Minibinder mutations against a Paenibacillus DNA-binding protein

The target was a DNA-binding protein from Paenibacillus.

Target sequence: MSTELDTYTEENQVNNSTYIDEMVKALEAYPPLLDVKHIMEILMVGENVAYQEMKSGKFPVMKVGKLMRVAKPFFAKYIIESSCGTE

Starting binder: MSIEERIEIIRSILEELAEEQGDKAREMIEAVAESVEESIREGNFEDVVEFVAQFLAMIGGPEWAERFLRKLAEA

Predicted structure:
Amino acid sequence: MSTELDTYTEENQVNNSTYIDEMVKALEAYPPLLDVKHIMEILMVGENVAYQEMKSGKFPVMKVGKLMRVAKPFFAKYIIESSCGTE
Amino acid sequence: MSIEERIEIIRSILEELAEEQGDKAREMIEAVAESVEESIREGNFEDVVEFVAQFLAMIGGPEWAERFLRKLAEA
């Protein structure tokens, strides 16, 4: 945002695409499949909230025993789609 | 159809997808295949089928999901 490329938005309105780009880039540090602990870290929420997100049906989740897993592309799509109307 | 046959159908189509999509997608696809195998061995086959179909549609397009479901129906 403050570099020449990051300052393209001259009025400096909150830009959902900049925030989402940073969150998607943070996903690169994570493994291909995300679990509840990863969701907690990425969304900065507690375990109960992360569980509720994964049980919400808003993105596909696969169960392995009591564990839930989501592929990074599904979660990235969810983040992008959730942000488009509000942030 | 045995557990091993179910796993083999899924791993086969995921390998075909990996060959089409290239090396960067392969890491993701292989991780999915490992978790799918674990889930199927725990008896979650129908949920896994839906997950895999959605994954194939996202990465390769809807015809990949359709081909997968057809393979399962014919086995």

All structures here were modeled, so every effect on binding is a prediction rather than a measurement.

The first candidate had glycine in place of Ala31, in binder helix 2, and it ranked lower than the starting design. Alanine had rested against target Pro32, whereas glycine only grazed Leu33, and binder Val36 also lost contact with target Met62. Removing the methyl group probably cost both packing and helix stability.

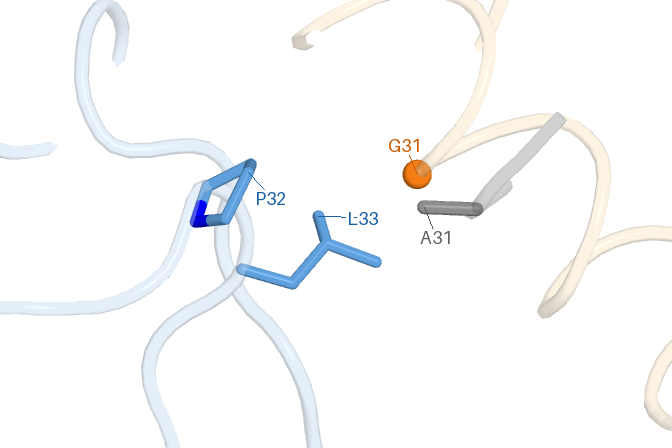
Glycine in place of Ala31 near target Pro32 and Leu33, with the old side chain gray, the new residue orange and the target blue. Only one of the repeated predictions is pictured each time, with dashes for its possible hydrogen bonds; a bond that most other predictions lack is treated as absent in the text.

Tyrosine in place of Glu38 and methionine in place of Ser39, both in helix 2, ranked far worse. Glu38 had lain against target Val64, while Ser39 had touched Met62 and hydrogen-bonded to the Lys63 backbone. No reliable pose emerged, perhaps because methionine is bulkier than serine and lacks its hydroxyl.

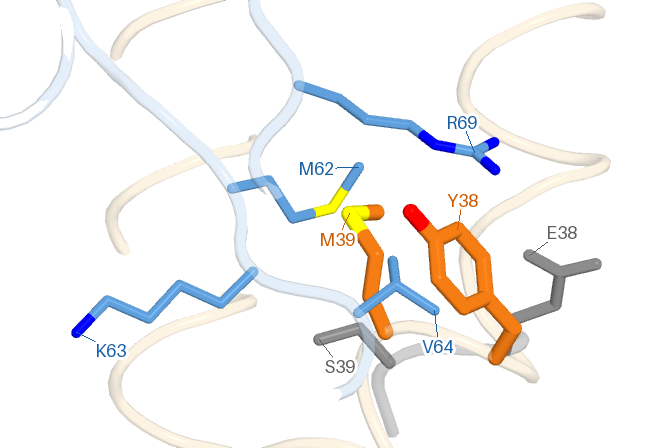
The mutations at 38 and 39, overlaid on the earlier pose, with target Met62, Lys63, Val64 and Arg69.

With aspartate in place of Ser39 and isoleucine in place of Glu42, predicted affinity fell sharply. Both original helix 2 residues had hydrogen-bonded to the target backbone, at Lys63 and Gly65 respectively, and the candidate's placement was uncertain. Isoleucine's side chain cannot form such a bond, and aspartate may be too costly to bury.

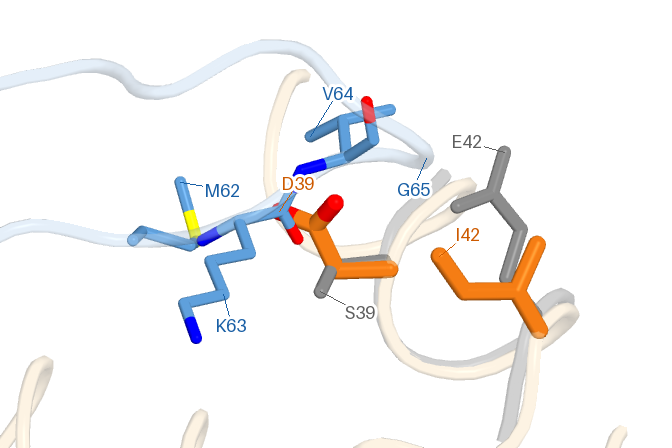
The mutations at 39 and 42, overlaid on the earlier pose, with target Met62 through Gly65.

In helix 3, methionine in place of Phe51 and tryptophan in place of Phe55 came out far behind in the prediction. Phe51 had covered target Pro60, Val61, Met62 and Phe74, and Phe55 had met Ala71 and Phe74. The model found no convincing arrangement, suggesting that this hydrophobic patch was sensitive to side-chain shape.

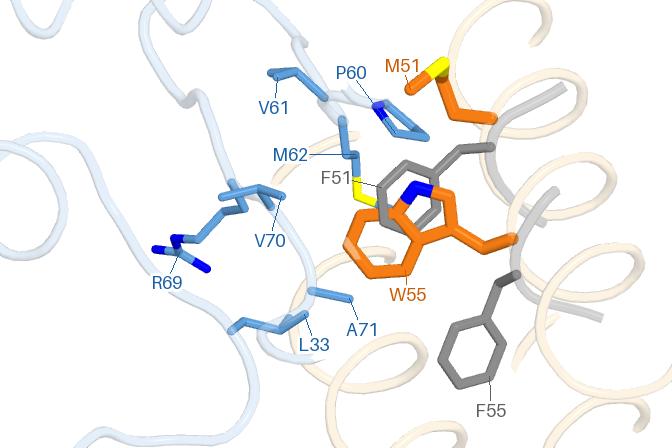
The mutations at 51 and 55, with target Pro60, Val61, Met62 and Ala71 among the residues drawn.

Alanine in place of both Glu42 in helix 2 and Met58 in helix 3 ranked lower. Position 42 lost its hydrogen bond to target Gly65, and position 58 kept Phe74 but no longer reached Pro73 or Lys77. Binder Phe55 also parted from target Ala71. Either shortened side chain could have been responsible.

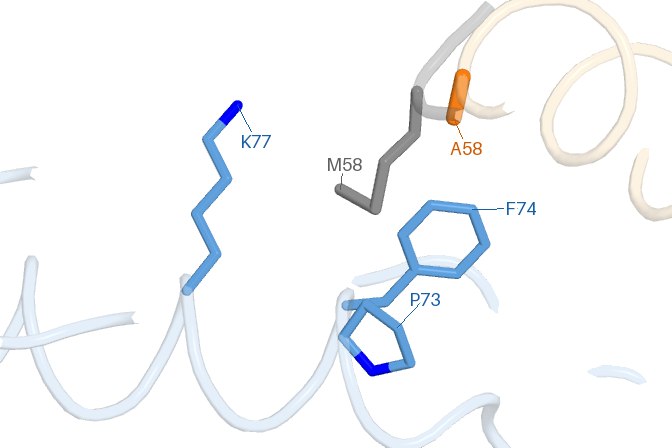
Alanine in place of Met58, with target Pro73, Phe74 and Lys77.

Predicted affinity decreased greatly with aspartate in place of Asn44 and methionine in place of Phe51, both in helix 3. No dependable pose was found. Asn44 had only brushed target Lys63, so losing the ring over target Pro60 and Phe74 was the likelier cause.

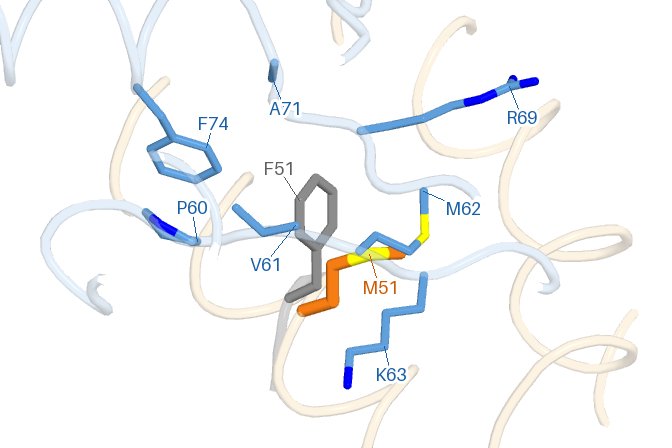
Methionine in place of Phe51, overlaid on the earlier pose, with target residues including Pro60, Met62 and Phe74.

Lysine in place of Phe55, alone, ranked far lower. The helix 3 ring had sat against target Ala71 and Phe74, and without it the binder could not be placed with confidence. A flexible, charged side chain was presumably a poor match for that nonpolar surface.

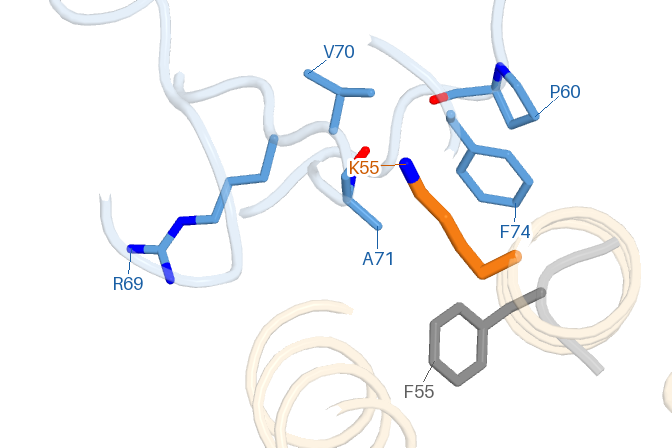
Lysine in place of Phe55, overlaid on the earlier pose, with target residues including Ala71 and Phe74.

The next candidate had phenylalanine in place of Glu27 and methionine in place of Ser39, and it ranked much worse. These helix 2 positions had contacted target Pro32 and the Met62–Lys63 strand, respectively, but the new pose was unreliable. Methionine at 39 again came under suspicion, although it was never tested alone.

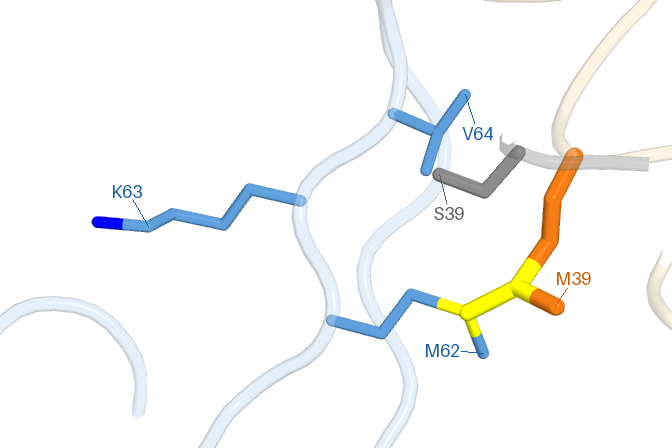
Methionine in place of Ser39, with target Met62, Lys63 and Val64.

Leucine in place of Glu38 and histidine in place of Ser39 also finished far behind in the prediction, with no trustworthy pose. Leucine might have suited target Val64, which hinted that the trouble was histidine's ring occupying serine's spot beside the target's Lys63 backbone.

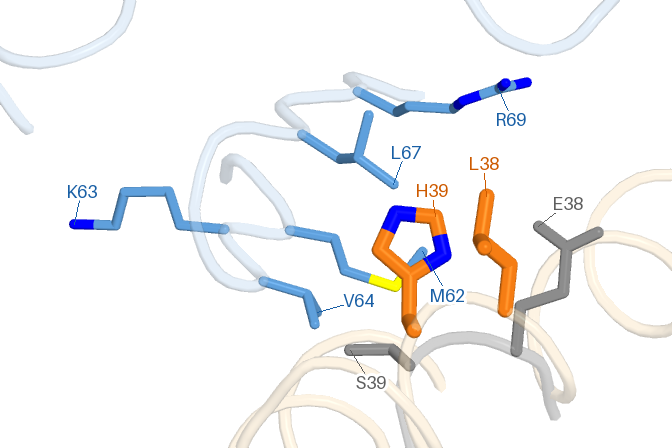
The mutations at 38 and 39, with target residues including Met62, Lys63 and Val64.

Alanine in place of Ser35 in helix 2, with tyrosine in place of Phe51 in helix 3, ranked higher and became the running best. Position 35 gave up a hydrogen bond to target Arg69 and only skimmed Leu33, Met62 and Val64. Tyrosine kept phenylalanine's contacts and added a hydrogen bond to the backbone of target Ala71. That bond was a plausible source of the gain, but alanine's preference for helices could also have helped.

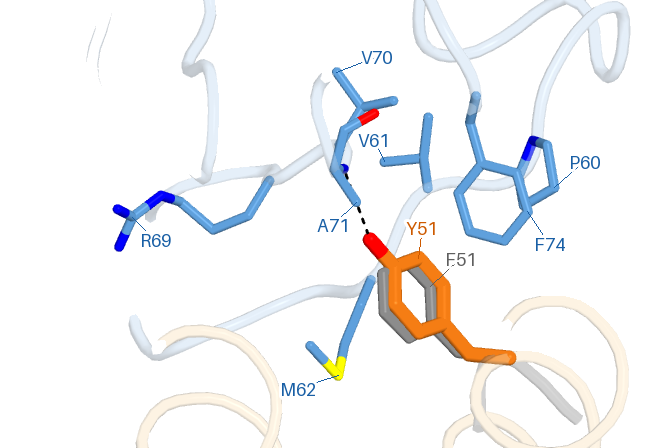
Tyrosine in place of Phe51, with target residues including Pro60, Met62, Ala71 and Phe74.

On that new background, predicted affinity fell steeply with alanine in place of Tyr51, and no credible pose remained. A methyl group could supply neither the ring's coverage of the target patch from Pro60 to Met62 and Phe74 nor its bond to Ala71. This single mutation marked position 51 as a likely anchor.

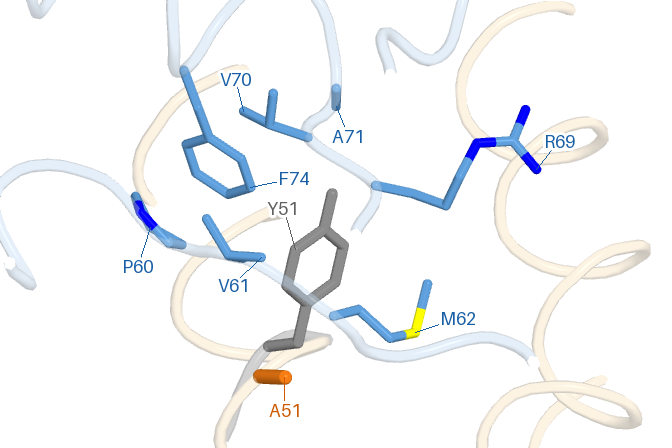
Alanine in place of Tyr51, overlaid on the earlier pose, with target residues including Pro60, Met62, Ala71 and Phe74.

Glutamine in place of Met28 in helix 2, with asparagine in place of Tyr51, ranked far below the running best. Met28 had lain against target Pro32, Lys72 and Pro73, and the candidate's position was unresolved. Asparagine can form hydrogen bonds, but probably lacked the reach and nonpolar surface of tyrosine.

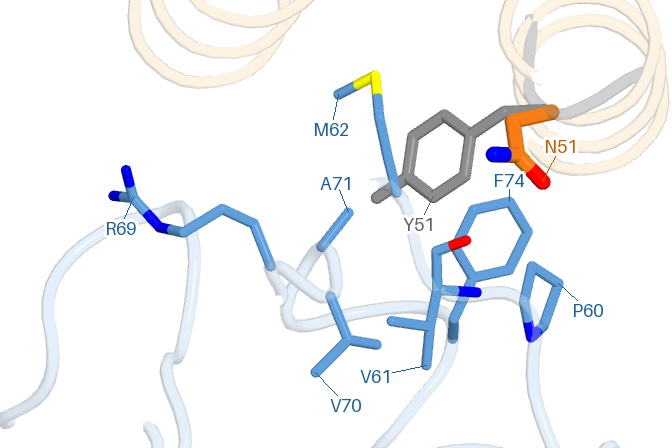
Asparagine in place of Tyr51, overlaid on the earlier pose, with target residues including Pro60, Met62, Ala71 and Phe74.

Tryptophan in place of Ala35 and glutamate in place of Asn44 ranked much lower. Tryptophan pressed against target Leu33, Met62, Val64, Leu67 and Arg69 and hydrogen-bonded to the Met62 backbone, while position 44 still only brushed Lys63. However, binder Glu38 lost target Val64, and binder Glu42 traded its bond to Gly65 for contact with Val64. The large ring may have wedged helix 2 out of position despite its added contacts.

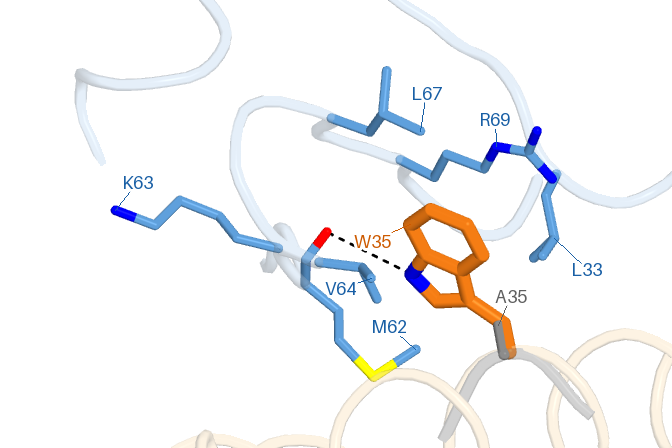
Tryptophan in place of Ala35, with target residues including Leu33, Met62, Val64, Leu67 and Arg69.

Predicted affinity rose with glutamine in place of Met28 and arginine in place of the binder's Lys71, and this candidate became the running best. Glutamine lost target Lys72, kept Pro32 and Pro73, and hydrogen-bonded to the Pro32 backbone. Position 71, in helix 4, had no lasting target contact before or after. Glutamine was thus the more obvious contributor, though not isolated, and its earlier pairing had probably suffered from the loss of Tyr51.

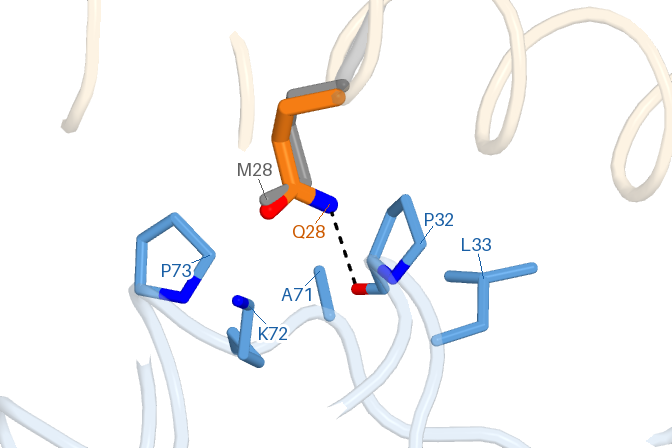
Glutamine in place of Met28, with target residues including Pro32, Lys72 and Pro73.

Glutamate in place of Gln28 and lysine in place of Glu38 ranked about level with the running best and were not kept. Glutamate still touched target Pro32 and Pro73 but lost the hydrogen bond, while lysine still lay against Val64. Unless the effects canceled, neither that bond nor the charge at 38 mattered much.

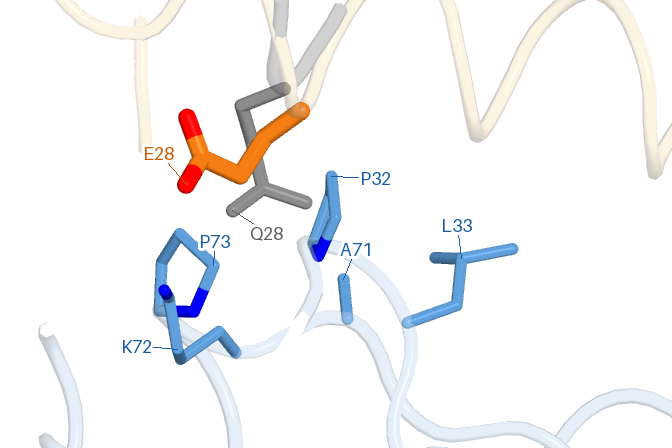
Glutamate in place of Gln28, with target residues including Pro32 and Pro73.

Alanine in place of Val36, in helix 2, came out ahead in the prediction and was kept. Valine had sat against target Met62, which alanine scarcely reached, so the contacts did not explain the gain. Alanine may have stabilized the helix or let it settle more comfortably.

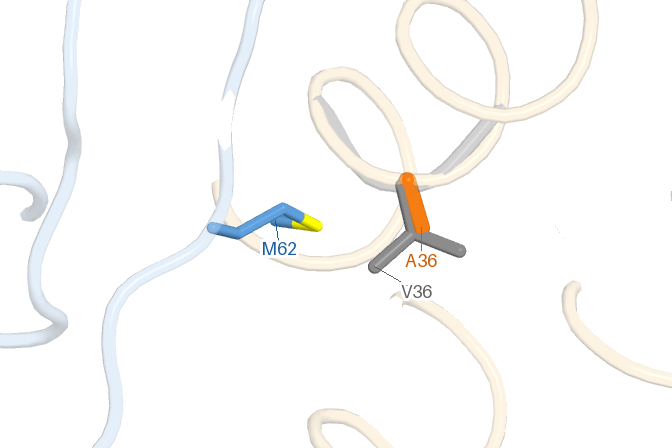
Alanine in place of Val36, with target Met62.

That candidate was the overall best, ranking far higher than the start, with a confidently predicted interface. It carried Gln28, Ala35, Ala36, Tyr51 and Arg71.

Final binder: MSIEERIEIIRSILEELAEEQGDKAREQIEAVAEAAEESIREGNFEDVVEYVAQFLAMIGGPEWAERFLRRLAEA

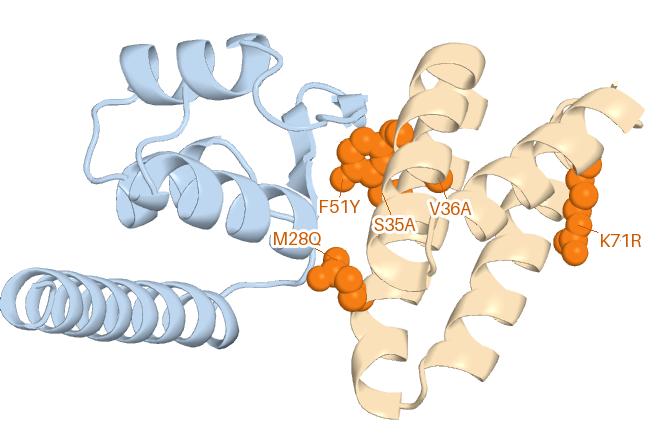
The final complex, with the target pale blue, the binder pale orange and the mutated side chains as orange spheres.

The predictions favored a hydrophobic center on binder helix 3. Position 51 did best with an aromatic ring over target Pro60, Val61, Met62 and Phe74, with tyrosine also reaching the Ala71 backbone. Phenylalanine at 55 and methionine at 58 extended that surface toward target Pro73, and binder Val48, Gln54 and Ile59 supported it.

On helix 2, the predictions favored alanine at 31, 35 and 36, glutamine or glutamate at 28 beside target Pro32, and Ser39 and Glu42 bonded to the target backbone. Position 38 appeared to accept a long side chain of either charge. They argued against losing the rings at 51 or 55 and against glycine at 31 and, on the evidence of paired mutations only, against bulk at 35 or replacing Ser39.